Interviewer: How does a nanobody grip a site that mixes greasy and aromatic side chains with histidines and charged groups? The target is a bacterial ubiquitin Mut7-C domain-containing protein, possibly just one domain of it.

The target sequence is MVKVKLHLHLARFGEMGNKEFTINYEENMTLESLLKKLRIPKEEVGMFVVNGRWQDKNYIILDKDSIEIFPVYLGG

The starting nanobody is QVQLVESGGGSVQAGGSLRLSCVASGDTFRIFLMGWFRQAPGKEREGVAALLVSDGTTYYADSVKGRFTVSLDNAKNTVYLQMNSLKPEDTALYYCAALVLLSLTDPDESGRTYWGQGTQVTVSA

The predicted pose of the binder on its target:
């Protein structure tokens, strides 16, 4: 299982509207592919934190990872 | 609105140190997260270090952990990036960014990100 926490308005994309939830582990899933699974527009994301470390979109998610996603507003 | 002004960039030899500053002004009481990004020529912008204003929690990219330290002086609304043991691959334009809450009454509300203009760091071999 992988833990996910969505910060601020990203919580609207959470399971049942929850800002904290779990997902099943999938081999070779990246943070970018996680966004697609959750239907989070990539342009709304500012920072991925995995186990307390800032990671980029290409990080390959491991089982039991704890992921936090922070927004950025890139509109202009 | 929040305005961010970076300073402290420059040229340094490998192994050296620099300290970047980012002064925030305007509606600074609404700042949720402050951080540093960098972009080298021909590369995507990447996250470097960030700080949660509420409790001081810090986050670092693996490439800078142990060498860079982000800190905040609340009295001056200034975030710092202390960069030690600099390497040529740290050469980039460094941007300060702040994620600012749109409302103080709904902490789970939307935020807006403000960016500084950037400050250049060049590390010679």
């Amino acid at each position: 299982m992988v833990k996910v926490k969505l910060h601020l308005h990203l919580a609207r994309f959470g399971e049942m509207g929850n800002k904290e939830f779990t997902i099943n582990y999938e081999e070779n899933m990246t943070l970018e592919s996680l966004l697609k699974k959750l239907r989070i527009p990539k342009e709304e994301v500012g920072m991925f934190v995995v186990n307390g470390r800032w990671q980029d979109k290409n990080y390959i998610i491991l089982d039991k990872d704890s992921i936090e996603i922070f927004p950025v507003y890139l509109g202009g | 609105q929040v305005q961010l002004v970076e300073s402290g960039g420059g040229s340094v030899q490998a192994g050296g140190s620099l300290r970047l500053s980012c002064v925030a002004s305007g509606d600074t009481f609404r700042i949720f997260l402050m951080g540093w990004f960098r972009q080298a020529p021909g590369k995507e912008r990447e996250g470097v270090a960030a700080l949660l204003v509420s409790d001081g929690t810090t986050y670092y990219a693996d490439s800078v952990k142990g060498r860079f330290t982000v800190s905040l002086d609340n009295a001056k609304n200034t975030v710092y990036l202390q960069m030690n043991s600099l390497k040529p691959e740290d050469t980039a334009l460094y941007y300060c960014a702040a994620l600012v809450l749109l409302s103080l009454t709904d902490p789970d509300e939307s935020g807006r990100t403000y960016w500084g203009q950037g400050t250049q760091v060049t590390v010679s071999a």

Designer: It has to cover nonpolar surface without leaving buried polar groups unpartnered. The structures and binding changes here all come from computation, not observation. Numbering runs sequentially along each chain, with no antibody scheme. Every substitution is in the binder, and each design is built on and compared with the incumbent, the best so far.

Interviewer: Take phenylalanine 32 to tyrosine in CDR1 and leucine 99 to phenylalanine in CDR3. Both old residues touch target Leu8, with Phe32 also on target Phe70 and Leu99 on Pro71.

Designer: The design is predicted to bind more tightly and becomes the incumbent. Both new rings rest on target Leu8, and Tyr32 hydrogen bonds to target His7. Binder Tyr59 gains a hydrogen bond to target Glu68, though packing on Met47 is lost. The added polar pairing may help, but neither substitution is isolated.

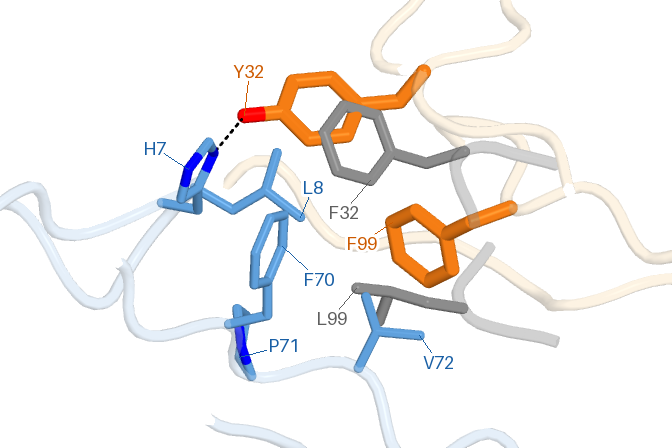
Phenylalanine 32 to tyrosine and leucine 99 to phenylalanine, with old side chains gray, new ones orange, and target His7, Leu8, Phe70 and Pro71 blue. Only one of the repeated predictions is pictured each time, with dashes for its possible hydrogen bonds; the discussion ignores those that don't recur across predictions.

Interviewer: What about alanine 50 to leucine and leucine 52 to aspartate? These CDR2 residues lie against target Trp54 and His7, respectively.

Designer: The predicted effect is strongly negative, and no reliable bound arrangement emerges. Added bulk could crowd the tryptophan, or a carboxylate could be costly to bury where leucine sat.

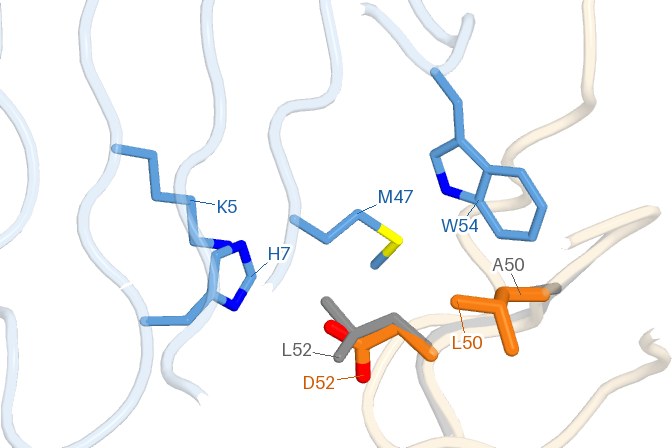
Alanine 50 to leucine and leucine 52 to aspartate, with target Lys5, His7, Met47 and Trp54.

Interviewer: In CDR3, leucine 101 to glutamate comes with glutamate 109 to arginine. Leu101 grazes target Leu8, while Glu109 packs against it.

Designer: This one is predicted to bind more weakly. Glu101 now presses on target Leu8, Arg109 finds no lasting partner, and Phe99 leaves that leucine. Putting charge on a greasy patch probably outweighs a new hydrogen bond from binder Ser110 to target His9.

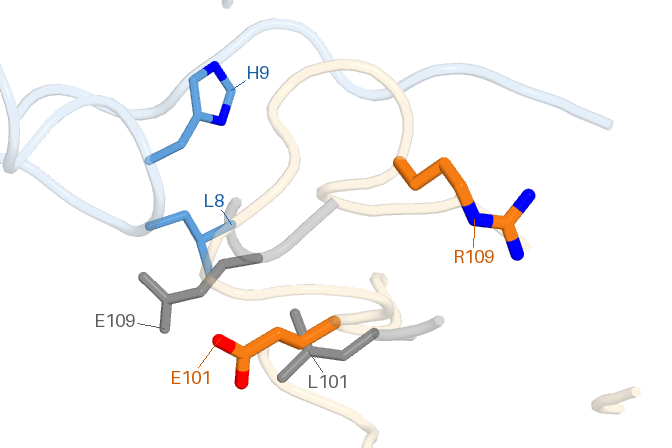
Leucine 101 to glutamate and glutamate 109 to arginine, with target Leu8 and His9.

Interviewer: And tyrosine 59 to glutamate with glutamate 109 to tyrosine? Tyr59, in CDR2, covers target Val49, Trp54 and Phe70 and hydrogen bonds to Glu68. Glu109 sits on target Leu8.

Designer: It is predicted to bind far more weakly, with no trustworthy placement. Glu59 would remove the ring and bring negative charge near target Glu68, a plausible cause, though Tyr109 may contribute.

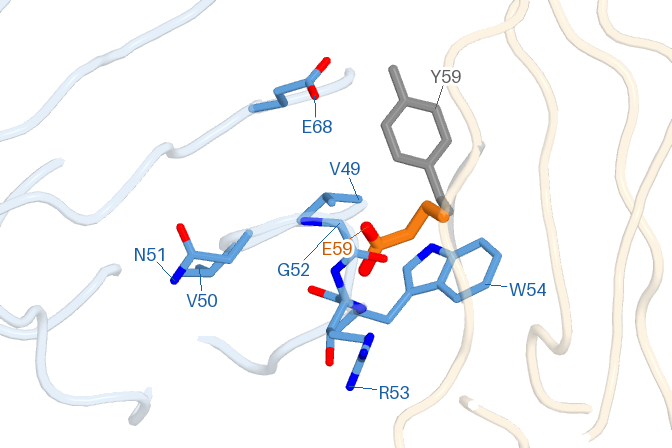
Tyrosine 59 to glutamate, overlaid on the incumbent's pose, with target Val49, Arg53, Trp54 and Glu68.

Interviewer: Suppose we pair phenylalanine 99 to leucine with threonine 113 to valine. Phe99 rests on target Leu8, and Thr113, in CDR3, brushes target Leu74.

Designer: The predicted effect is negative. Leu99 touches target Leu8 and Tyr73, and Val113 skims Tyr73. Other contacts even increase, so they don't explain the result. The lost ring or the lost hydroxyl could matter.

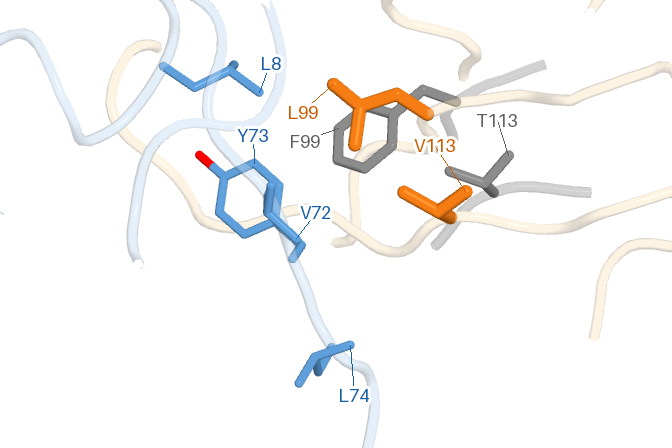
Phenylalanine 99 to leucine and threonine 113 to valine, with target Leu8, Val72, Tyr73 and Leu74.

Interviewer: How does tyrosine 59 to aspartate fare with phenylalanine 99 to tryptophan? That changes the ring by target Trp54 and Glu68, and the ring on target Leu8.

Designer: Much weaker binding is predicted, and the complex has no dependable geometry. Aspartate presumably shares glutamate's difficulty at 59, offering charge where the target is nonpolar or already acidic. Tryptophan's own effect stays unknown.

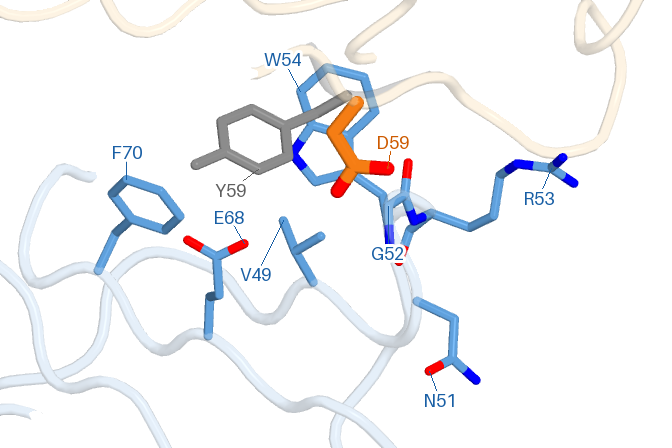
Tyrosine 59 to aspartate, overlaid on the incumbent's pose, with target Val49, Trp54, Glu68 and Phe70.

Interviewer: Consider leucine 33 to valine and leucine 101 to tyrosine. Leu33, in CDR1, meets target Phe70, and Leu101 only just reaches target Leu8.

Designer: The predicted effect is large and negative, leaving the docking uncertain. Valine may be too short to reach the target's ring, or tyrosine may disturb CDR3.

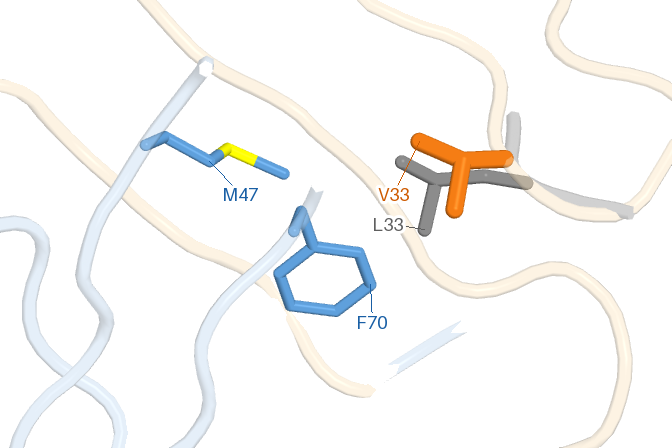
Leucine 33 to valine, with target Met47 and Phe70.

Interviewer: What if leucine 101 to tyrosine accompanies tyrosine 32 to phenylalanine? Both old residues contact target Leu8, Leu101 faintly, and Tyr32 hydrogen bonds to target His7.

Designer: That design is also predicted to bind far more weakly, without a credible pose. Phenylalanine cannot make the hydrogen bond, but Tyr101 is shared with the previous design and is equally suspect.

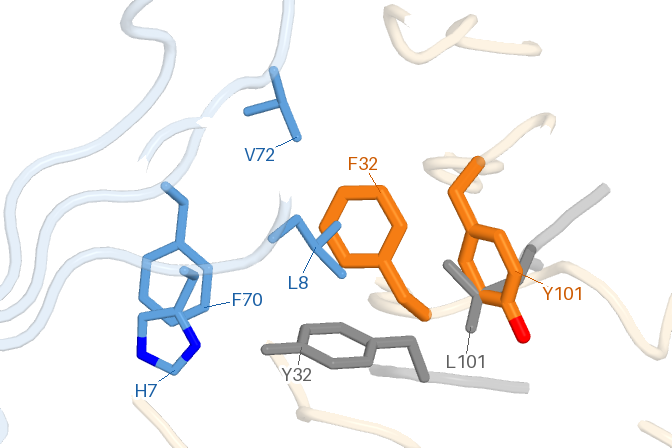
Tyrosine 32 to phenylalanine and leucine 101 to tyrosine, with target His7, Leu8, Phe70 and Val72.

Interviewer: Now leucine 102 to isoleucine and glycine 111 to tyrosine. Neither of these CDR3 residues has a consistent contact with the target.

Designer: The predicted effect is positive, making this the incumbent. Tyr111 lies across target Leu8, His9, Pro71 and Leu74 and hydrogen bonds to the backbone of Val72. Ile102 stays off the target. A ring covering unused surface is the likelier explanation, although isoleucine could influence the loop's shape.

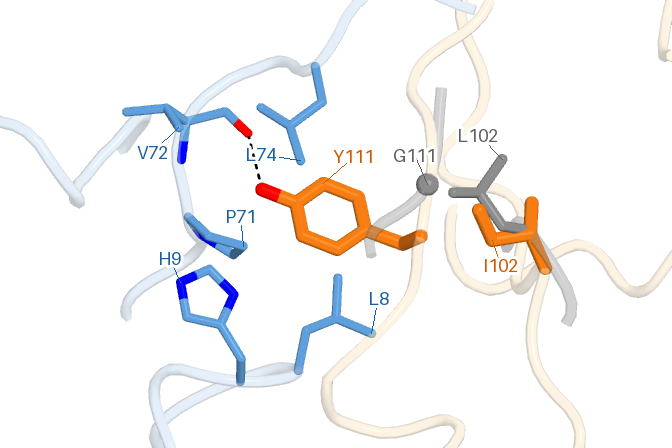
Glycine 111 to tyrosine and leucine 102 to isoleucine, with target Leu8, His9, Pro71, Val72 and Leu74.

Interviewer: Beside that ring, what do glutamate 109 to serine and serine 110 to proline do? Glu109 now leans on target His9, while Ser110 has no regular partner.

Designer: The design is predicted to bind more weakly. Both replacements only skim target His9, with Ser109 also grazing Leu8. Phe99 loses target Pro71, and Tyr111 and Thr113 lose target Leu74. Proline's restricted backbone may pull its neighbors out of position.

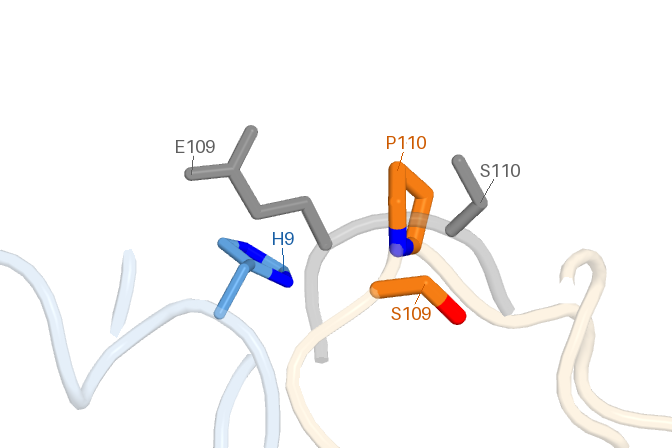
Glutamate 109 to serine and serine 110 to proline, with target His9.

Interviewer: And glutamate 109 to serine with threonine 58 to leucine? Glu109 is against target His9, and Thr58, in CDR2, lightly touches target Gly52.

Designer: Tighter binding is predicted, so both substitutions enter the incumbent. Leu58 remains marginal and Ser109 holds no stable contact. Framework Phe37 gains target Met47, while binder Asp108 loses a backbone hydrogen bond to target His9. These contacts don't account for the gain, but it does cast suspicion on proline in the previous design.

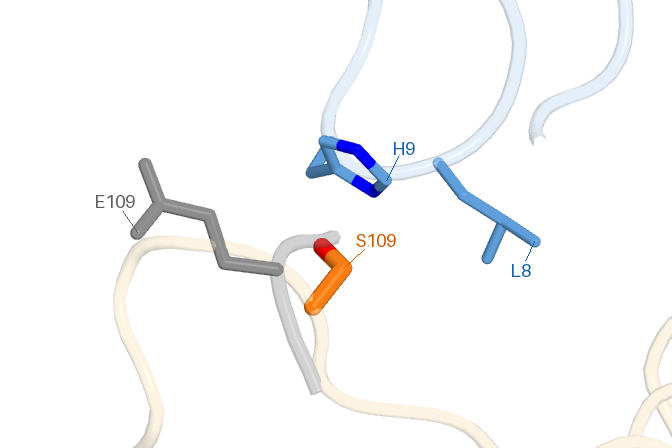
Glutamate 109 to serine, with target Leu8 and His9.

Interviewer: Take tyrosine 59 to isoleucine with phenylalanine 99 to leucine. Tyr59 spans target Val49, Gly52, Trp54, Glu68 and Phe70. Phe99 by now reaches target Leu8, Met47, Pro71 and Tyr73.

Designer: The predicted effect is sharply negative. Ile59 keeps only target Val49 and Trp54, losing the Glu68 hydrogen bond, and Leu99 keeps only target Leu8. Tyr111 also trades its bond to target Val72 for one to His9. Smaller aliphatic groups apparently cannot cover what the rings do.

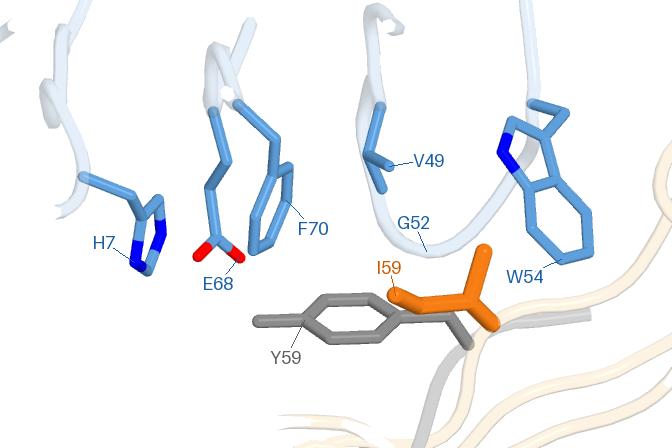
Tyrosine 59 to isoleucine, with target Val49, Gly52, Trp54, Glu68 and Phe70.

Interviewer: What about tyrosine 59 to leucine, on that same patch, with arginine 112 to asparagine? Arg112, in CDR3, brushes target Leu74 and Gly75.

Designer: It is predicted to bind much more weakly, and its placement is unresolved. Asn112 may play a part, but the pattern at 59 suggests that hydrophobicity alone cannot replace a ring bearing a hydroxyl.

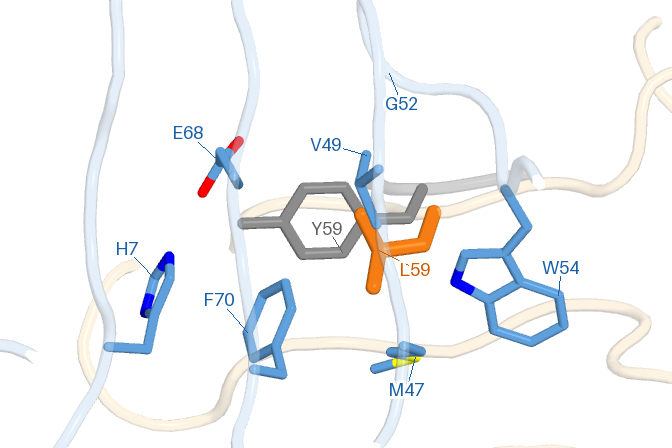
Tyrosine 59 to leucine, with target Val49, Trp54, Glu68 and Phe70.

Interviewer: How about leucine 33 to arginine and serine 109 to threonine? Leu33 sits against target Phe70, and Ser109 is essentially free of the target.

Designer: The prediction is for far weaker binding, with no convincing complex. Arginine would push a long, charged side chain into nonpolar surroundings, which seems more disruptive than threonine's extra methyl.

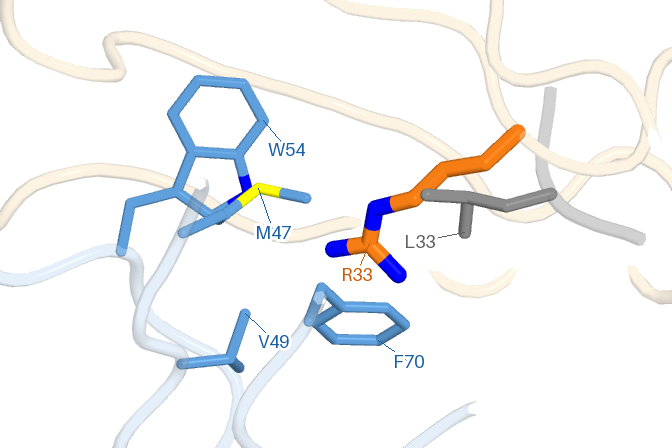
Leucine 33 to arginine, with target Met47, Val49, Trp54 and Phe70.

Interviewer: Suppose tyrosine 32 to phenylalanine comes with arginine 112 to lysine. Tyr32 touches target His7 and Leu8, hydrogen bonding to the histidine. Arg112 grazes target Leu74 and Gly75.

Designer: The predicted effect is heavily negative, and no pose can be trusted. Losing the hydroxyl now accompanies a large drop without Tyr101, which strengthens the case for the His7 hydrogen bond, though lysine is not cleared.

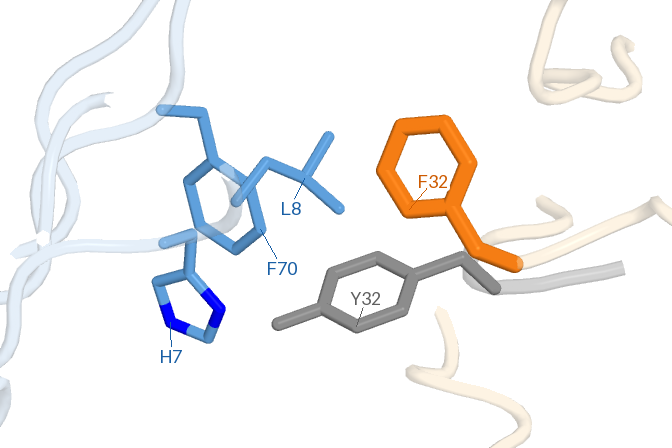
Tyrosine 32 to phenylalanine, with target His7, Leu8 and Phe70.

Interviewer: And alanine 50 to glycine with phenylalanine 99 to methionine? Ala50 meets target Trp54, and Phe99 contacts target Leu8, Met47, Pro71 and Tyr73.

Designer: This design is predicted to bind far more weakly. Gly50 hardly reaches the tryptophan, and Met99 retains only target Tyr73. Both changes remove nonpolar surface, probably leaving the interface underfilled.

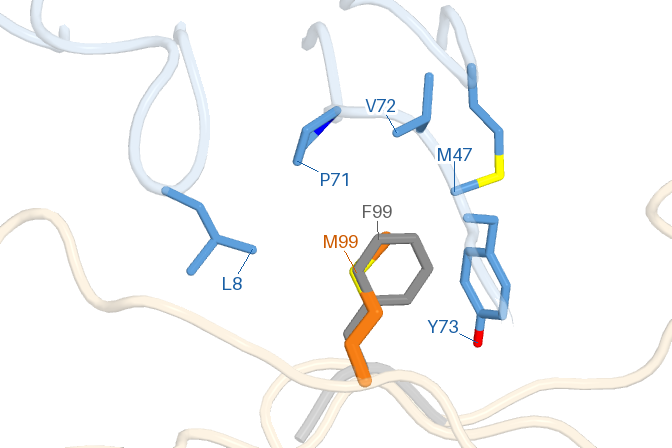
Phenylalanine 99 to methionine, with target Leu8, Met47, Pro71 and Tyr73.

Interviewer: What happens with alanine 50 to leucine and arginine 112 to lysine? Ala50 rests on target Trp54, and Arg112 skims target Leu74 and Gly75.

Designer: The predicted effect is negative. Leu50 touches target Met47 and Trp54, and Lys112 reaches target Gly76. Despite new CDR3 hydrogen bonds, Tyr59 loses target Trp54, Phe37 loses Met47 and Leu52 loses His7. Leucine may be displacing its neighbors. A pose survives, hinting that Asp52 and Phe32 contribute to the larger drops when paired with these same substitutions.

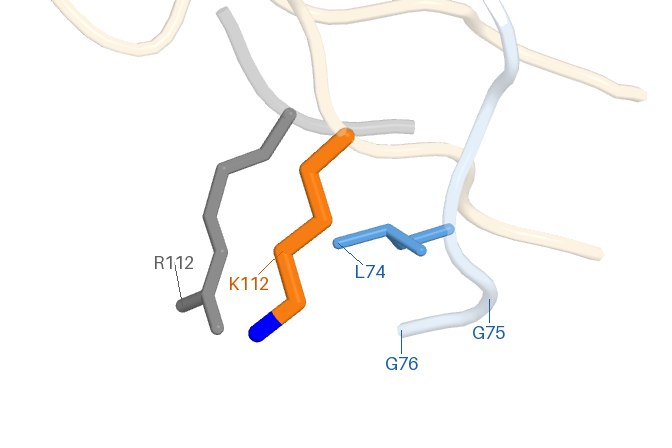
Arginine 112 to lysine, with target Leu74, Gly75 and Gly76.

Interviewer: Which design comes out best overall?

Designer: The incumbent carrying Tyr32, Leu58, Phe99, Ile102, Ser109 and Tyr111. It is predicted to bind far more tightly than the start, with a confidently modelled interface.

Its sequence is QVQLVESGGGSVQAGGSLRLSCVASGDTFRIYLMGWFRQAPGKEREGVAALLVSDGTLYYADSVKGRFTVSLDNAKNTVYLQMNSLKPEDTALYYCAAFVLISLTDPDSSYRTYWGQGTQVTVSA

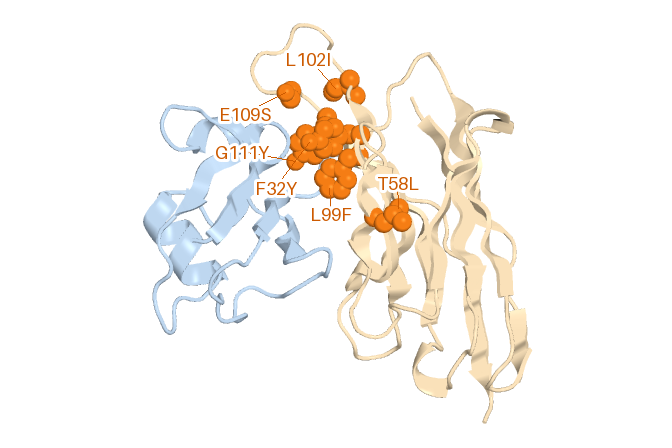
The final complex, with the target pale blue, the binder pale orange and side chains that differ from the start as orange spheres.

Interviewer: So what does this target want from a binder?

Designer: The predictions favor aromatic rings on its nonpolar patches, with hydroxyls where a polar partner is in reach. Binder Tyr59 covers target Val49, Trp54 and Phe70 and bonds to Glu68. Tyr32, Phe99 and Tyr111 surround target Leu8, with Tyr32 bonding to His7 and Tyr111 to the Val72 backbone. Leucine suits binder positions 33 and 52, and alanine suits 50. Binder Tyr60 and Thr113 add backbone hydrogen bonds, and Asp62 forms a salt bridge with target Arg53.

Since substitutions come in pairs, individual blame is inferred. Still, the predictions argue against charge at binder positions 33, 52, 59 and 101, aliphatic replacements at 59 or 99, removing the hydroxyl at 32, resizing 50, tyrosine at 101 and proline at 110.